The target is a phage gp6-like head-tail connector protein from Paenibacillaceae, and the sequence used here may be just one domain of it.

Target sequence: MAILTSNELIGFYAEFASWEPSRLGPVILRANVYVEGQVTVPDPVPLELKLAVAMVVKDMAQDRRLSSTKQGDYQETFSYVSNDPKVEGILNKYRKNRGQKLWMI

The site is mostly helical, and the binder facing it is an 82-residue minibinder with three helices.

Starting binder sequence: SSNINMEHIDARIFRKMWKEMFPEMKELLKDDKEAIKLIEEALKEVEKLKKDPNAEEIFLKIEKKFIKLVEKVLEKIEKENQ

Predicted starting complex, target first:
Amino acid sequence: MAILTSNELIGFYAEFASWEPSRLGPVILRANVYVEGQVTVPDPVPLELKLAVAMVVKDMAQDRRLSSTKQGDYQETFSYVSNDPKVEGILNKYRKNRGQKLWMI
Amino acid sequence: SSNINMEHIDARIFRKMWKEMFPEMKELLKDDKEAIKLIEEALKEVEKLKKDPNAEEIFLKIEKKFIKLVEKVLEKIEKENQ
């Protein structure tokens, strides 16, 4: 269903094993949605995309403004953008419409 | 409230996960002799988990190698992004 599951995340970053599911689940969901919204996900899901989502989870978890905000910063949560070149490098490989729009009509 | 914690990690689930991921890492890092050696060593340790499911020490050995291999994958991706 999702690119990355909680068990897979813990395999990449064991520190998340101690998180309560009610805290970790929403962060994983948002990270999955962030990546899924930008890429065409192959079947089976490539390791690179799982790694990209894992890194986004870790980034979101470290940014208190994005993961713990109630009202004032709610709009910033919806506008999250990763600045990690490694994440961007992975996403570029799988981006929707990569190079294909050059042949319109 | 113990859904995701270390006390209840099922080594058989991680063994299965690693058996799927390490071959893909091997393909991604096929030109990195150090990485290939680490992957082969890690897969041998994964087989030991089948024989000793309570082997926290074996789990940690595999995880350490896995993390190092993840770093190598990330370095390759960054280089290709340039």

On the target, F12, L47, L51, M55 and I90 offer nonpolar surface, G11 leaves room for a close approach to the backbone, and E8, K86 and K93 supply charge. The binder's first helix starts out against the target's E8 to F12 stretch and L47, while its third helix runs from target G11 and F12 past L51 toward K93.

All structures and binding outcomes here are computational estimates, and none has been measured. Each mutant is built from the best design so far and compared with it.

## Mutant 1: E24G/L74Q

With E24G/L74Q, computed binding goes down. Binder E24, in the first helix, had rested against target L47 and hydrogen bonded to its backbone, while binder L74, in the third, had nestled among target L51, M55 and K86. Glycine removes one side chain and glutamine makes the other polar. Either could hurt, but the mutant cannot be placed reliably on the target, so its contacts are unknown.

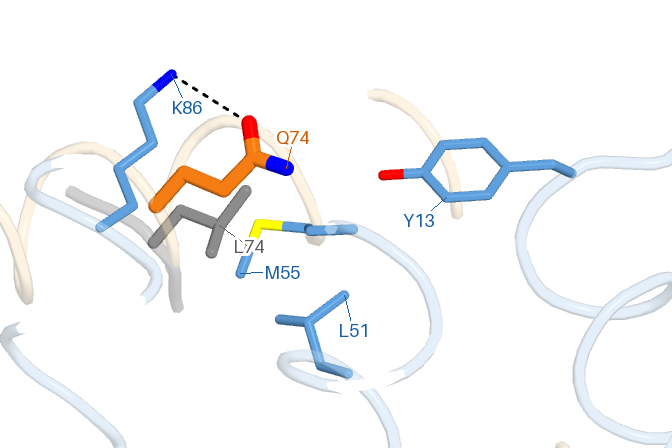
The L74Q swap beside target Y13, L51, M55 and K86, with the old side chain in gray, the new one in orange and target residues in blue. Here and below, any dashes link polar atoms that lie close in one sampled model; the text counts only contacts that most of the models share.

## Mutant 2: I67Q/V70I

Predicted binding is stronger for I67Q/V70I. In the third helix, binder I67 only grazed target F12, whereas Q67 hydrogen bonds to its backbone. Binder I70 meets target F12 and L51 as valine did, and its extra carbon may fill that space better. Binder M17 also gains contact with target G11. Neither swap can take sole credit, and both are carried forward.

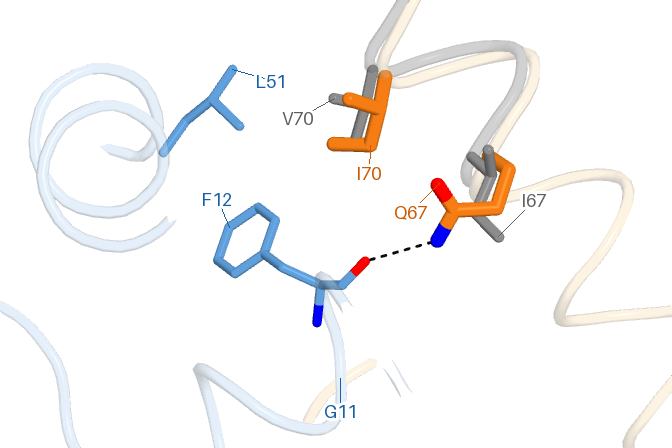
The V70I and I67Q swaps with target G11, F12 and L51.

## Mutant 3: F14L/E24L

F14L/E24L is predicted to be damaging. The ring of binder F14, in the first helix, had covered target I10 and G11, and binder E24 had touched target P46 and L47. Leucine offers neither a flat ring nor a side-chain hydrogen bond to the L47 backbone. Both losses are plausible causes, though no trustworthy model of the complex emerges.

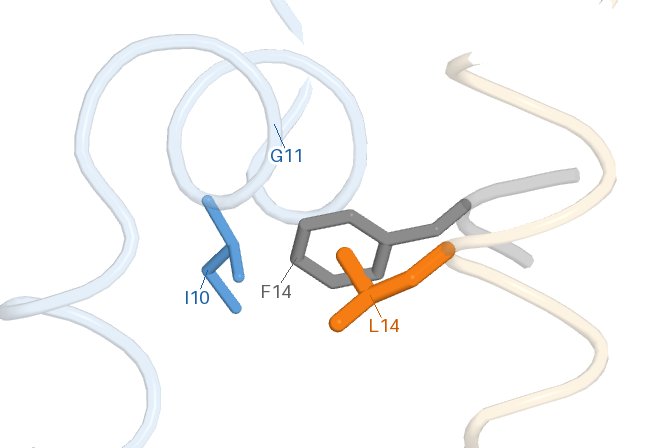
The F14L swap with target I10 and G11.

## Mutant 4: I13K/L74N

I13K/L74N sends computed binding sharply down. Binder I13, in the first helix, had leaned on target N7, and binder L74 on target L51, M55 and K86. The new arrangement is uncertain. A short, polar asparagine seems poorly suited to that largely greasy patch, although the added lysine may contribute too.

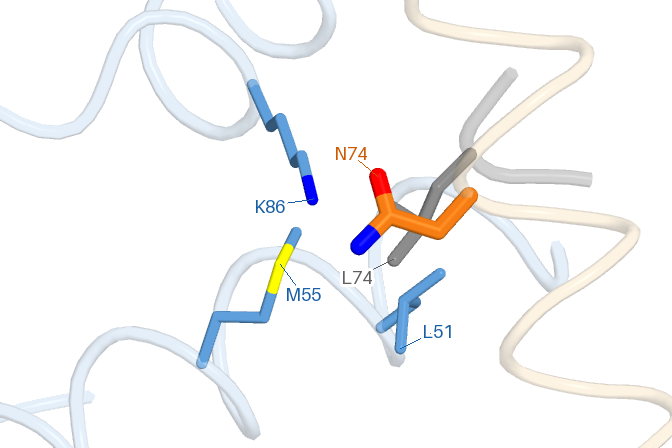
The L74N swap with target L51, M55 and K86.

## Mutant 5: Q67M/I70Y

For Q67M/I70Y, predicted binding is much weaker, and the binder has no convincing placement. Methionine cannot reproduce binder Q67's hydrogen bond to the target F12 backbone. Tyrosine may be too bulky for the space binder I70 occupied against target F12 and L51, but the paired swaps leave the cause open.

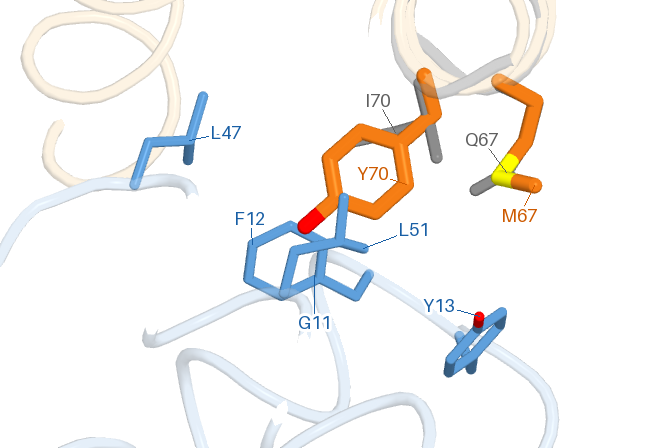
The I70Y and Q67M swaps, laid onto the earlier design's pose, with target G11, F12, Y13, L47 and L51.

## Mutant 6: D10R/E20R/V73L

D10R/E20R/V73L leaves predicted binding essentially unchanged. Binder positions 10, in a loop, and 20, in the first helix, make no consistent target contact before or after, which probably explains why reversing their charges matters so little. Binder position 73 only brushes target L51 with either side chain. The swaps are not kept.

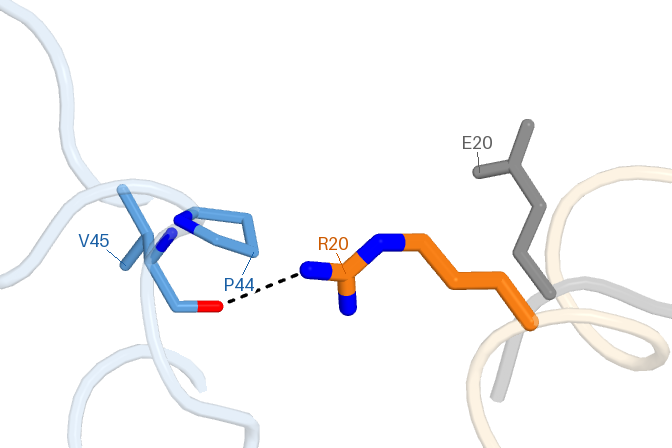
The E20R swap with target P44 and V45.

## Mutant 7: E24Q/L28S

Predicted binding is reduced by E24Q/L28S. Binder Q24 keeps the packing and backbone hydrogen bond at target L47 but no longer touches target P46. A helical turn away, binder S28 loses leucine's light contact with L47. Thinner coverage of this patch may be responsible, as may the loss of glutamate's charge.

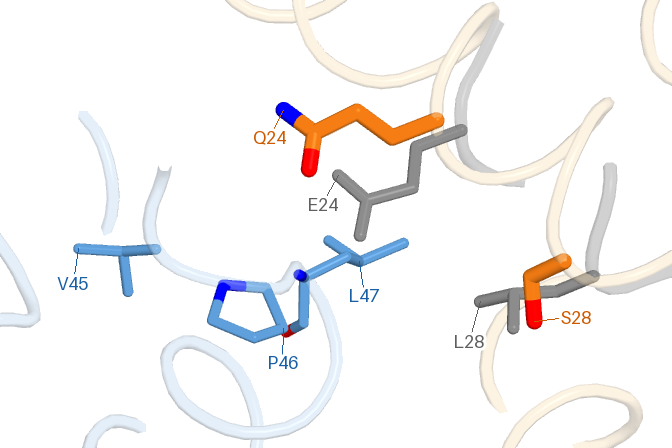
The E24Q and L28S swaps with target V45, P46 and L47.

## Mutant 8: E24D/L74V/N81D

E24D/L74V/N81D is predicted to be severely damaging. No dependable pose results, but reach is a possible problem. Aspartate may be too short for binder E24's hydrogen bond to target L47, and valine too short to span target L51, M55 and K86. Binder N81 had only skimmed target G89.

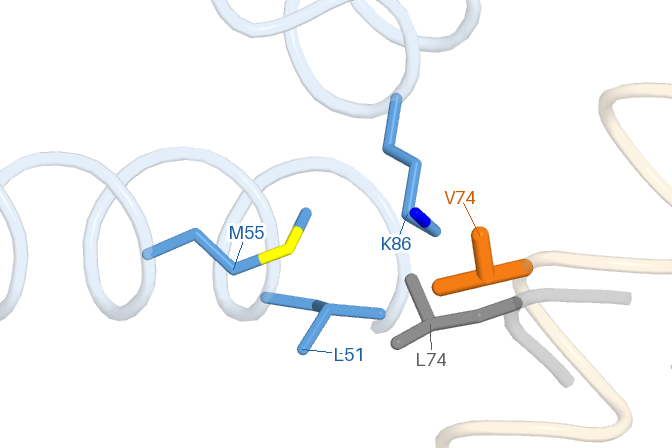
The L74V swap with target L51, M55 and K86.

## Mutant 9: E47D/D52S/E78Q

With E47D/D52S/E78Q, computed binding goes up. Binder E78 formed a salt bridge with target K86 at the start but hardly reaches it in the best design so far, whereas Q78 lies against it. Binder F14 also picks up target A14. Binder positions 47, in the second helix, and 52, in a loop, have no lasting target contact, though indirect effects are possible. All three swaps are carried forward.

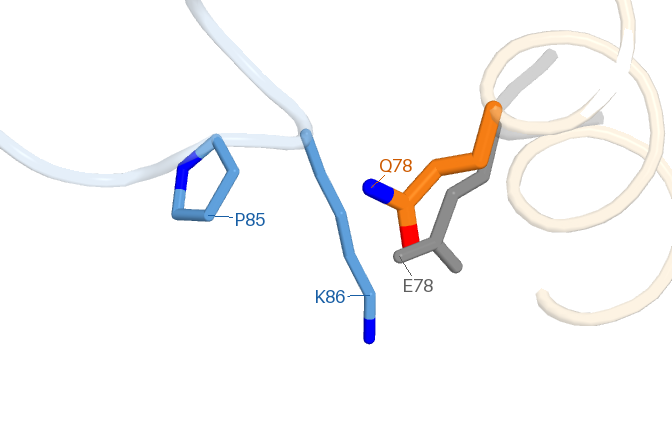
The E78Q swap with target P85 and K86.

## Mutant 10: Q67M/E80I

Q67M/E80I makes predicted binding far weaker. Binder Q67 had hydrogen bonded to the target F12 backbone, and binder E80, near the end of the third helix, had formed a salt bridge with target K93. The nonpolar replacements can do neither. With the bound arrangement unresolved, it is unclear which swap matters more.

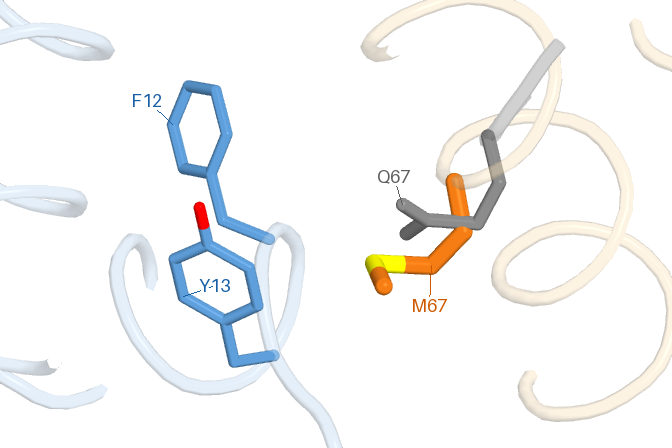
The Q67M swap with target F12 and Y13.

## Mutant 11: F66M

F66M makes predicted binding far stronger. Both side chains sit in the third helix against target F12, so the contact changes lie elsewhere. Binder H8 gains target P21, binder W18 gains target G11, and binder F14 trades target G11 and A14 for N7, which binder I13 releases. A slimmer, flexible methionine may let the helices settle better while keeping F12 covered. This swap is carried forward.

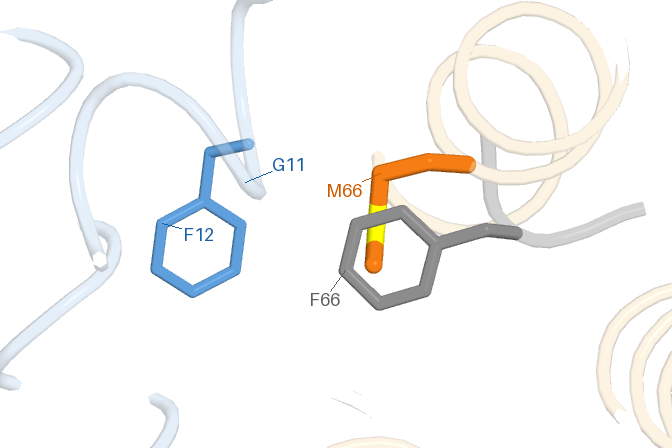
The F66M swap with target G11 and F12.

## Mutant 12: I9V/F14Y/M66Q

After I9V/F14Y/M66Q, computed binding drops steeply. Binder V9 retains the loop's contact with target A17, while binder Y14 holds target I10 but loses N7. Binder Q66 gives up packing against target F12 for hydrogen bonds to the backbone of target I10, G11 and A14. Meanwhile, binder W18 loses its hydrogen bond and packing at target G11, and binder F59 leaves target I10. The new hydrogen bonds apparently fail to repay these losses.

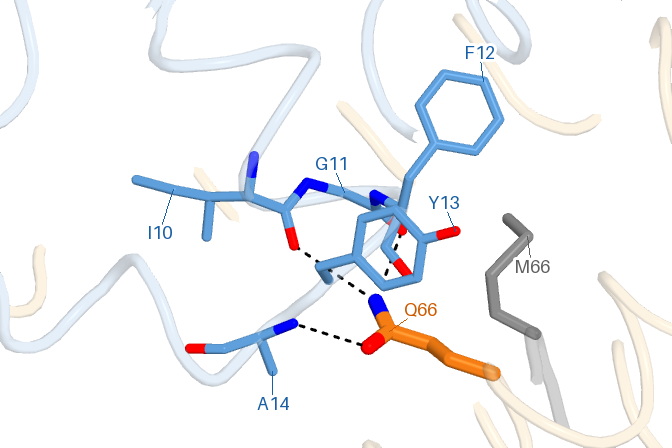
The M66Q swap with target I10, G11, F12, Y13 and A14.

## Mutant 13: H8T/M66Y

H8T/M66Y greatly reduces predicted binding. Binder H8, in a loop, had touched target P21, and binder M66 had covered target F12. The mutant's position is too uncertain to assign contacts. Tyrosine may bring back the bulk of phenylalanine with a hydroxyl to accommodate as well, but the loop swap could share the blame.

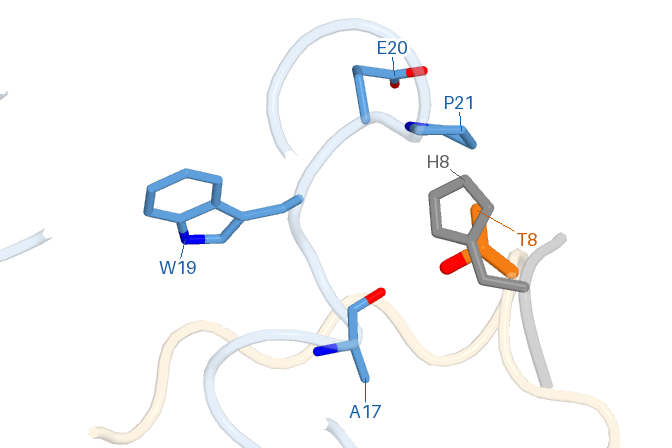
The H8T swap, laid onto the earlier design's pose, with target A17, W19, E20 and P21.

## Mutant 14: L74I

L74I is predicted to be tolerated, with little change either way. Binder I74 keeps target M55 and K86 while losing L51. Given the earlier mutants with glutamine, asparagine and valine here, this suggests that size and nonpolar character matter more than exact branching. Leucine stays.

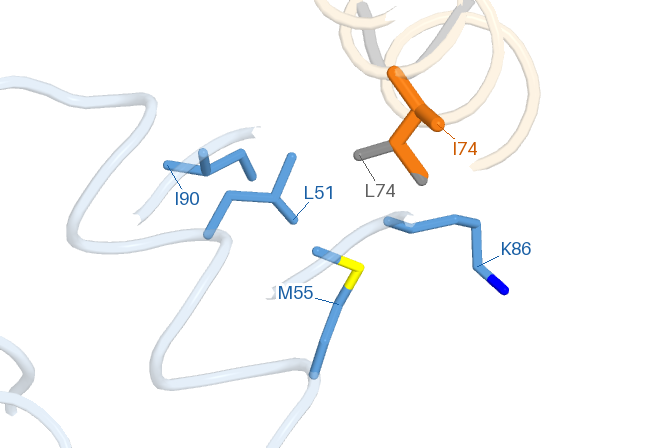
The L74I swap with target L51, M55, K86 and I90.

## Mutant 15: M66D/Q78L

Computed binding falls a long way with M66D/Q78L. Binder D66 only grazes target G11 and F12, where methionine had rested on the F12 ring, and a carboxylate is probably costly beside that nonpolar surface. Binder position 78 exchanges a faint contact with target K86 for one with P85. Among other shifts, binder H8 loses target P21, and binder F14 moves from target N7 toward A14 and A17.

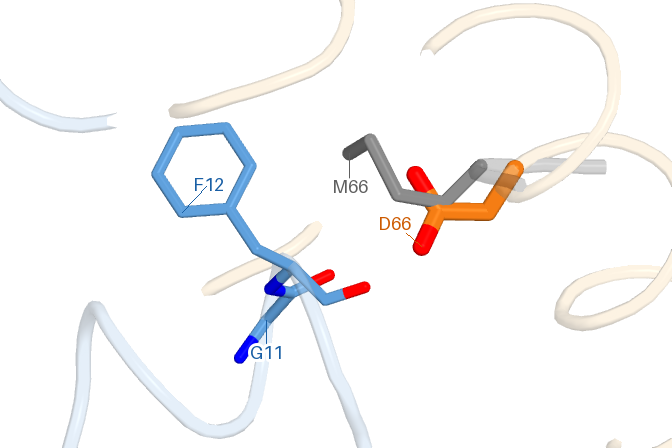
The M66D swap with target G11 and F12.

## Mutant 16: Q67E

Predicted binding is about the same with Q67E. Binder Q67 had hydrogen bonded to the target F12 backbone and leaned on target Y13, yet E67 makes no persistent contact. The contacts do not explain this tolerance, which suggests the hydrogen bond is dispensable in this design. Glutamine is retained.

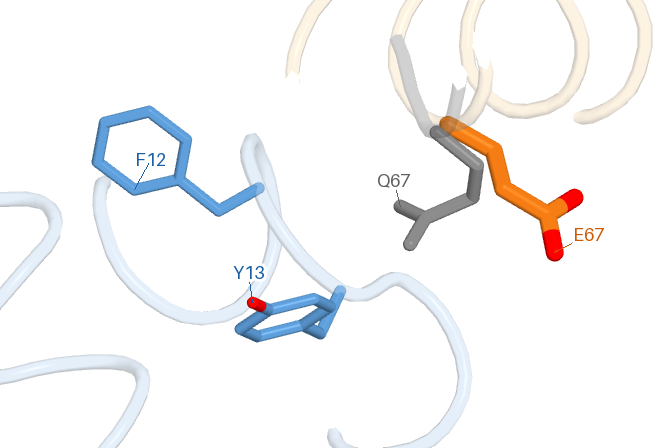
The Q67E swap with target F12 and Y13.

## Mutant 17: F14K/E63W

F14K/E63W weakens predicted binding. Binder K14 keeps target I10 but loses N7, while binder W63, in the third helix, touches target A14 as glutamate did. Binder M17 gains target G11, but binder H8, M21 and F59 lose target P21, E8 and I10, respectively. Lysine may cover I10 less well than a ring, and tryptophan's bulk finds no new partner.

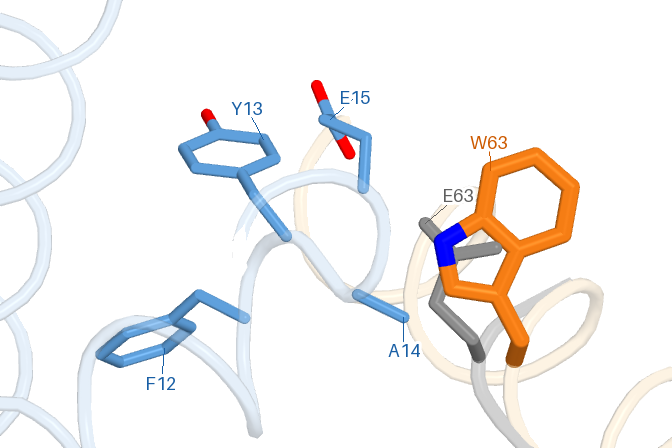
The E63W swap with target F12, Y13, A14 and E15.

## Mutant 18: F14W/I70P/I77P

F14W/I70P/I77P is predicted to be highly damaging, and no credible complex results. Binder I70 had contacted target F12, Y13 and L51, and binder I77 had contacted target E48 and I90. Prolines probably disrupt both this packing and the third helix, since they lack the backbone NH that helical hydrogen bonds need. The effect of a larger ring near target N7 and I10 cannot be separated out.

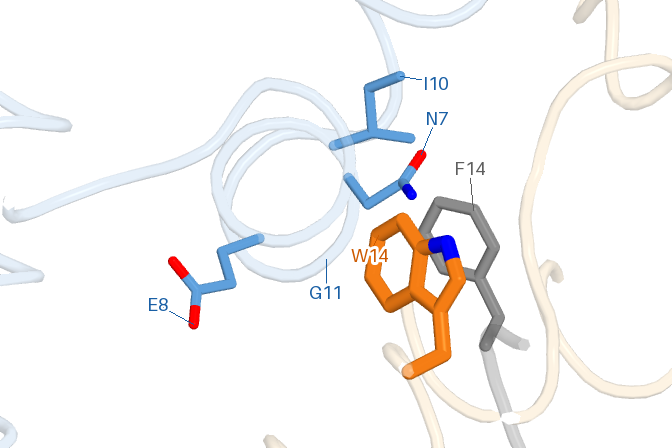
The F14W swap with target N7, E8, I10 and G11.

## Mutant 19: M25F/E63N

Predicted binding is improved by M25F/E63N. In the first helix, binder M25 reached only target L47, whereas F25 spans both L47 and F12. Binder N63 stays against target A14 and adds a hydrogen bond to its backbone. Binder L28 gains packing with target L47, although binder I77 loses target E48 and binder N81 loses a hydrogen bond to target G89. Either swap could account for the gain, and both are kept.

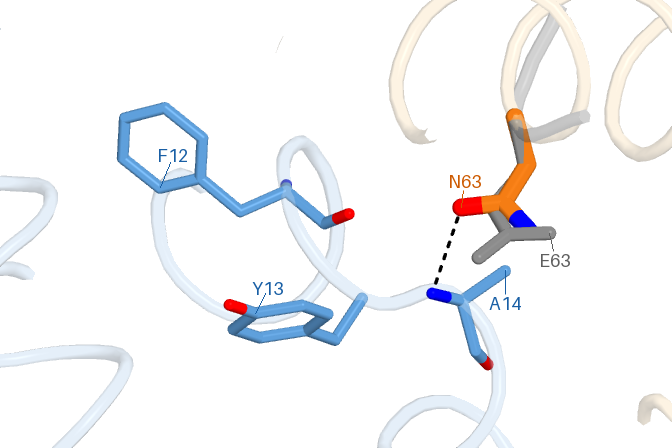
The E63N swap with target F12, Y13 and A14.

## The resulting design

The best design overall is mutant 19, which carries M25F/E47D/D52S/E63N/F66M/I67Q/V70I/E78Q. Its predicted binding is far stronger than the starting binder's, and its interface is modelled with confidence.

Final binder sequence: SSNINMEHIDARIFRKMWKEMFPEFKELLKDDKEAIKLIEEALKEVDKLKKSPNAEEIFLKINKKMQKLIEKVLEKIQKENQ

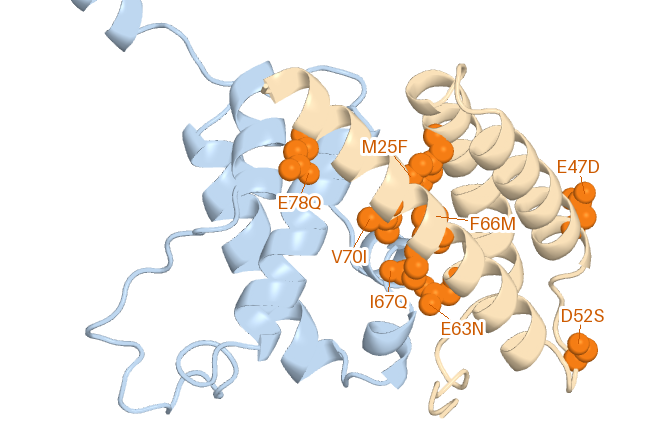
The whole final complex, with the target in pale blue, the binder in pale orange and side chains that differ from the start as orange spheres.

## What this target wants

The predictions favor nonpolar coverage of target F12, L47 and L51 from two binder helices, with M21, F25 and L28 on one and M66 and I70 on the other. Methionine at binder position 66 has the clearest support, because its large predicted gain comes from a lone swap. Further along, the models favor leucine or isoleucine at binder position 74 against target M55 and K86, with binder I77 against target I90. Binder aromatics F14, W18 and F59 cover the region around target I10 and G11.

Around this core, the favored design uses polar side chains to reach the target's backbone, pairing binder E24 with target L47 and binder N63 with target A14, while binder E80 forms a salt bridge with target K93. None of these is tested alone. Binder position 67 accepts glutamine or glutamate, so a modelled hydrogen bond need not be an essential one.

The predictions argue against polar or charged residues and large rings at binder position 66, polar or smaller residues at 74, tyrosine at 70, methionine at 67, prolines in the third helix, and replacing F14 or E24. Most of these warnings come from combined swaps, so the share of each remains uncertain.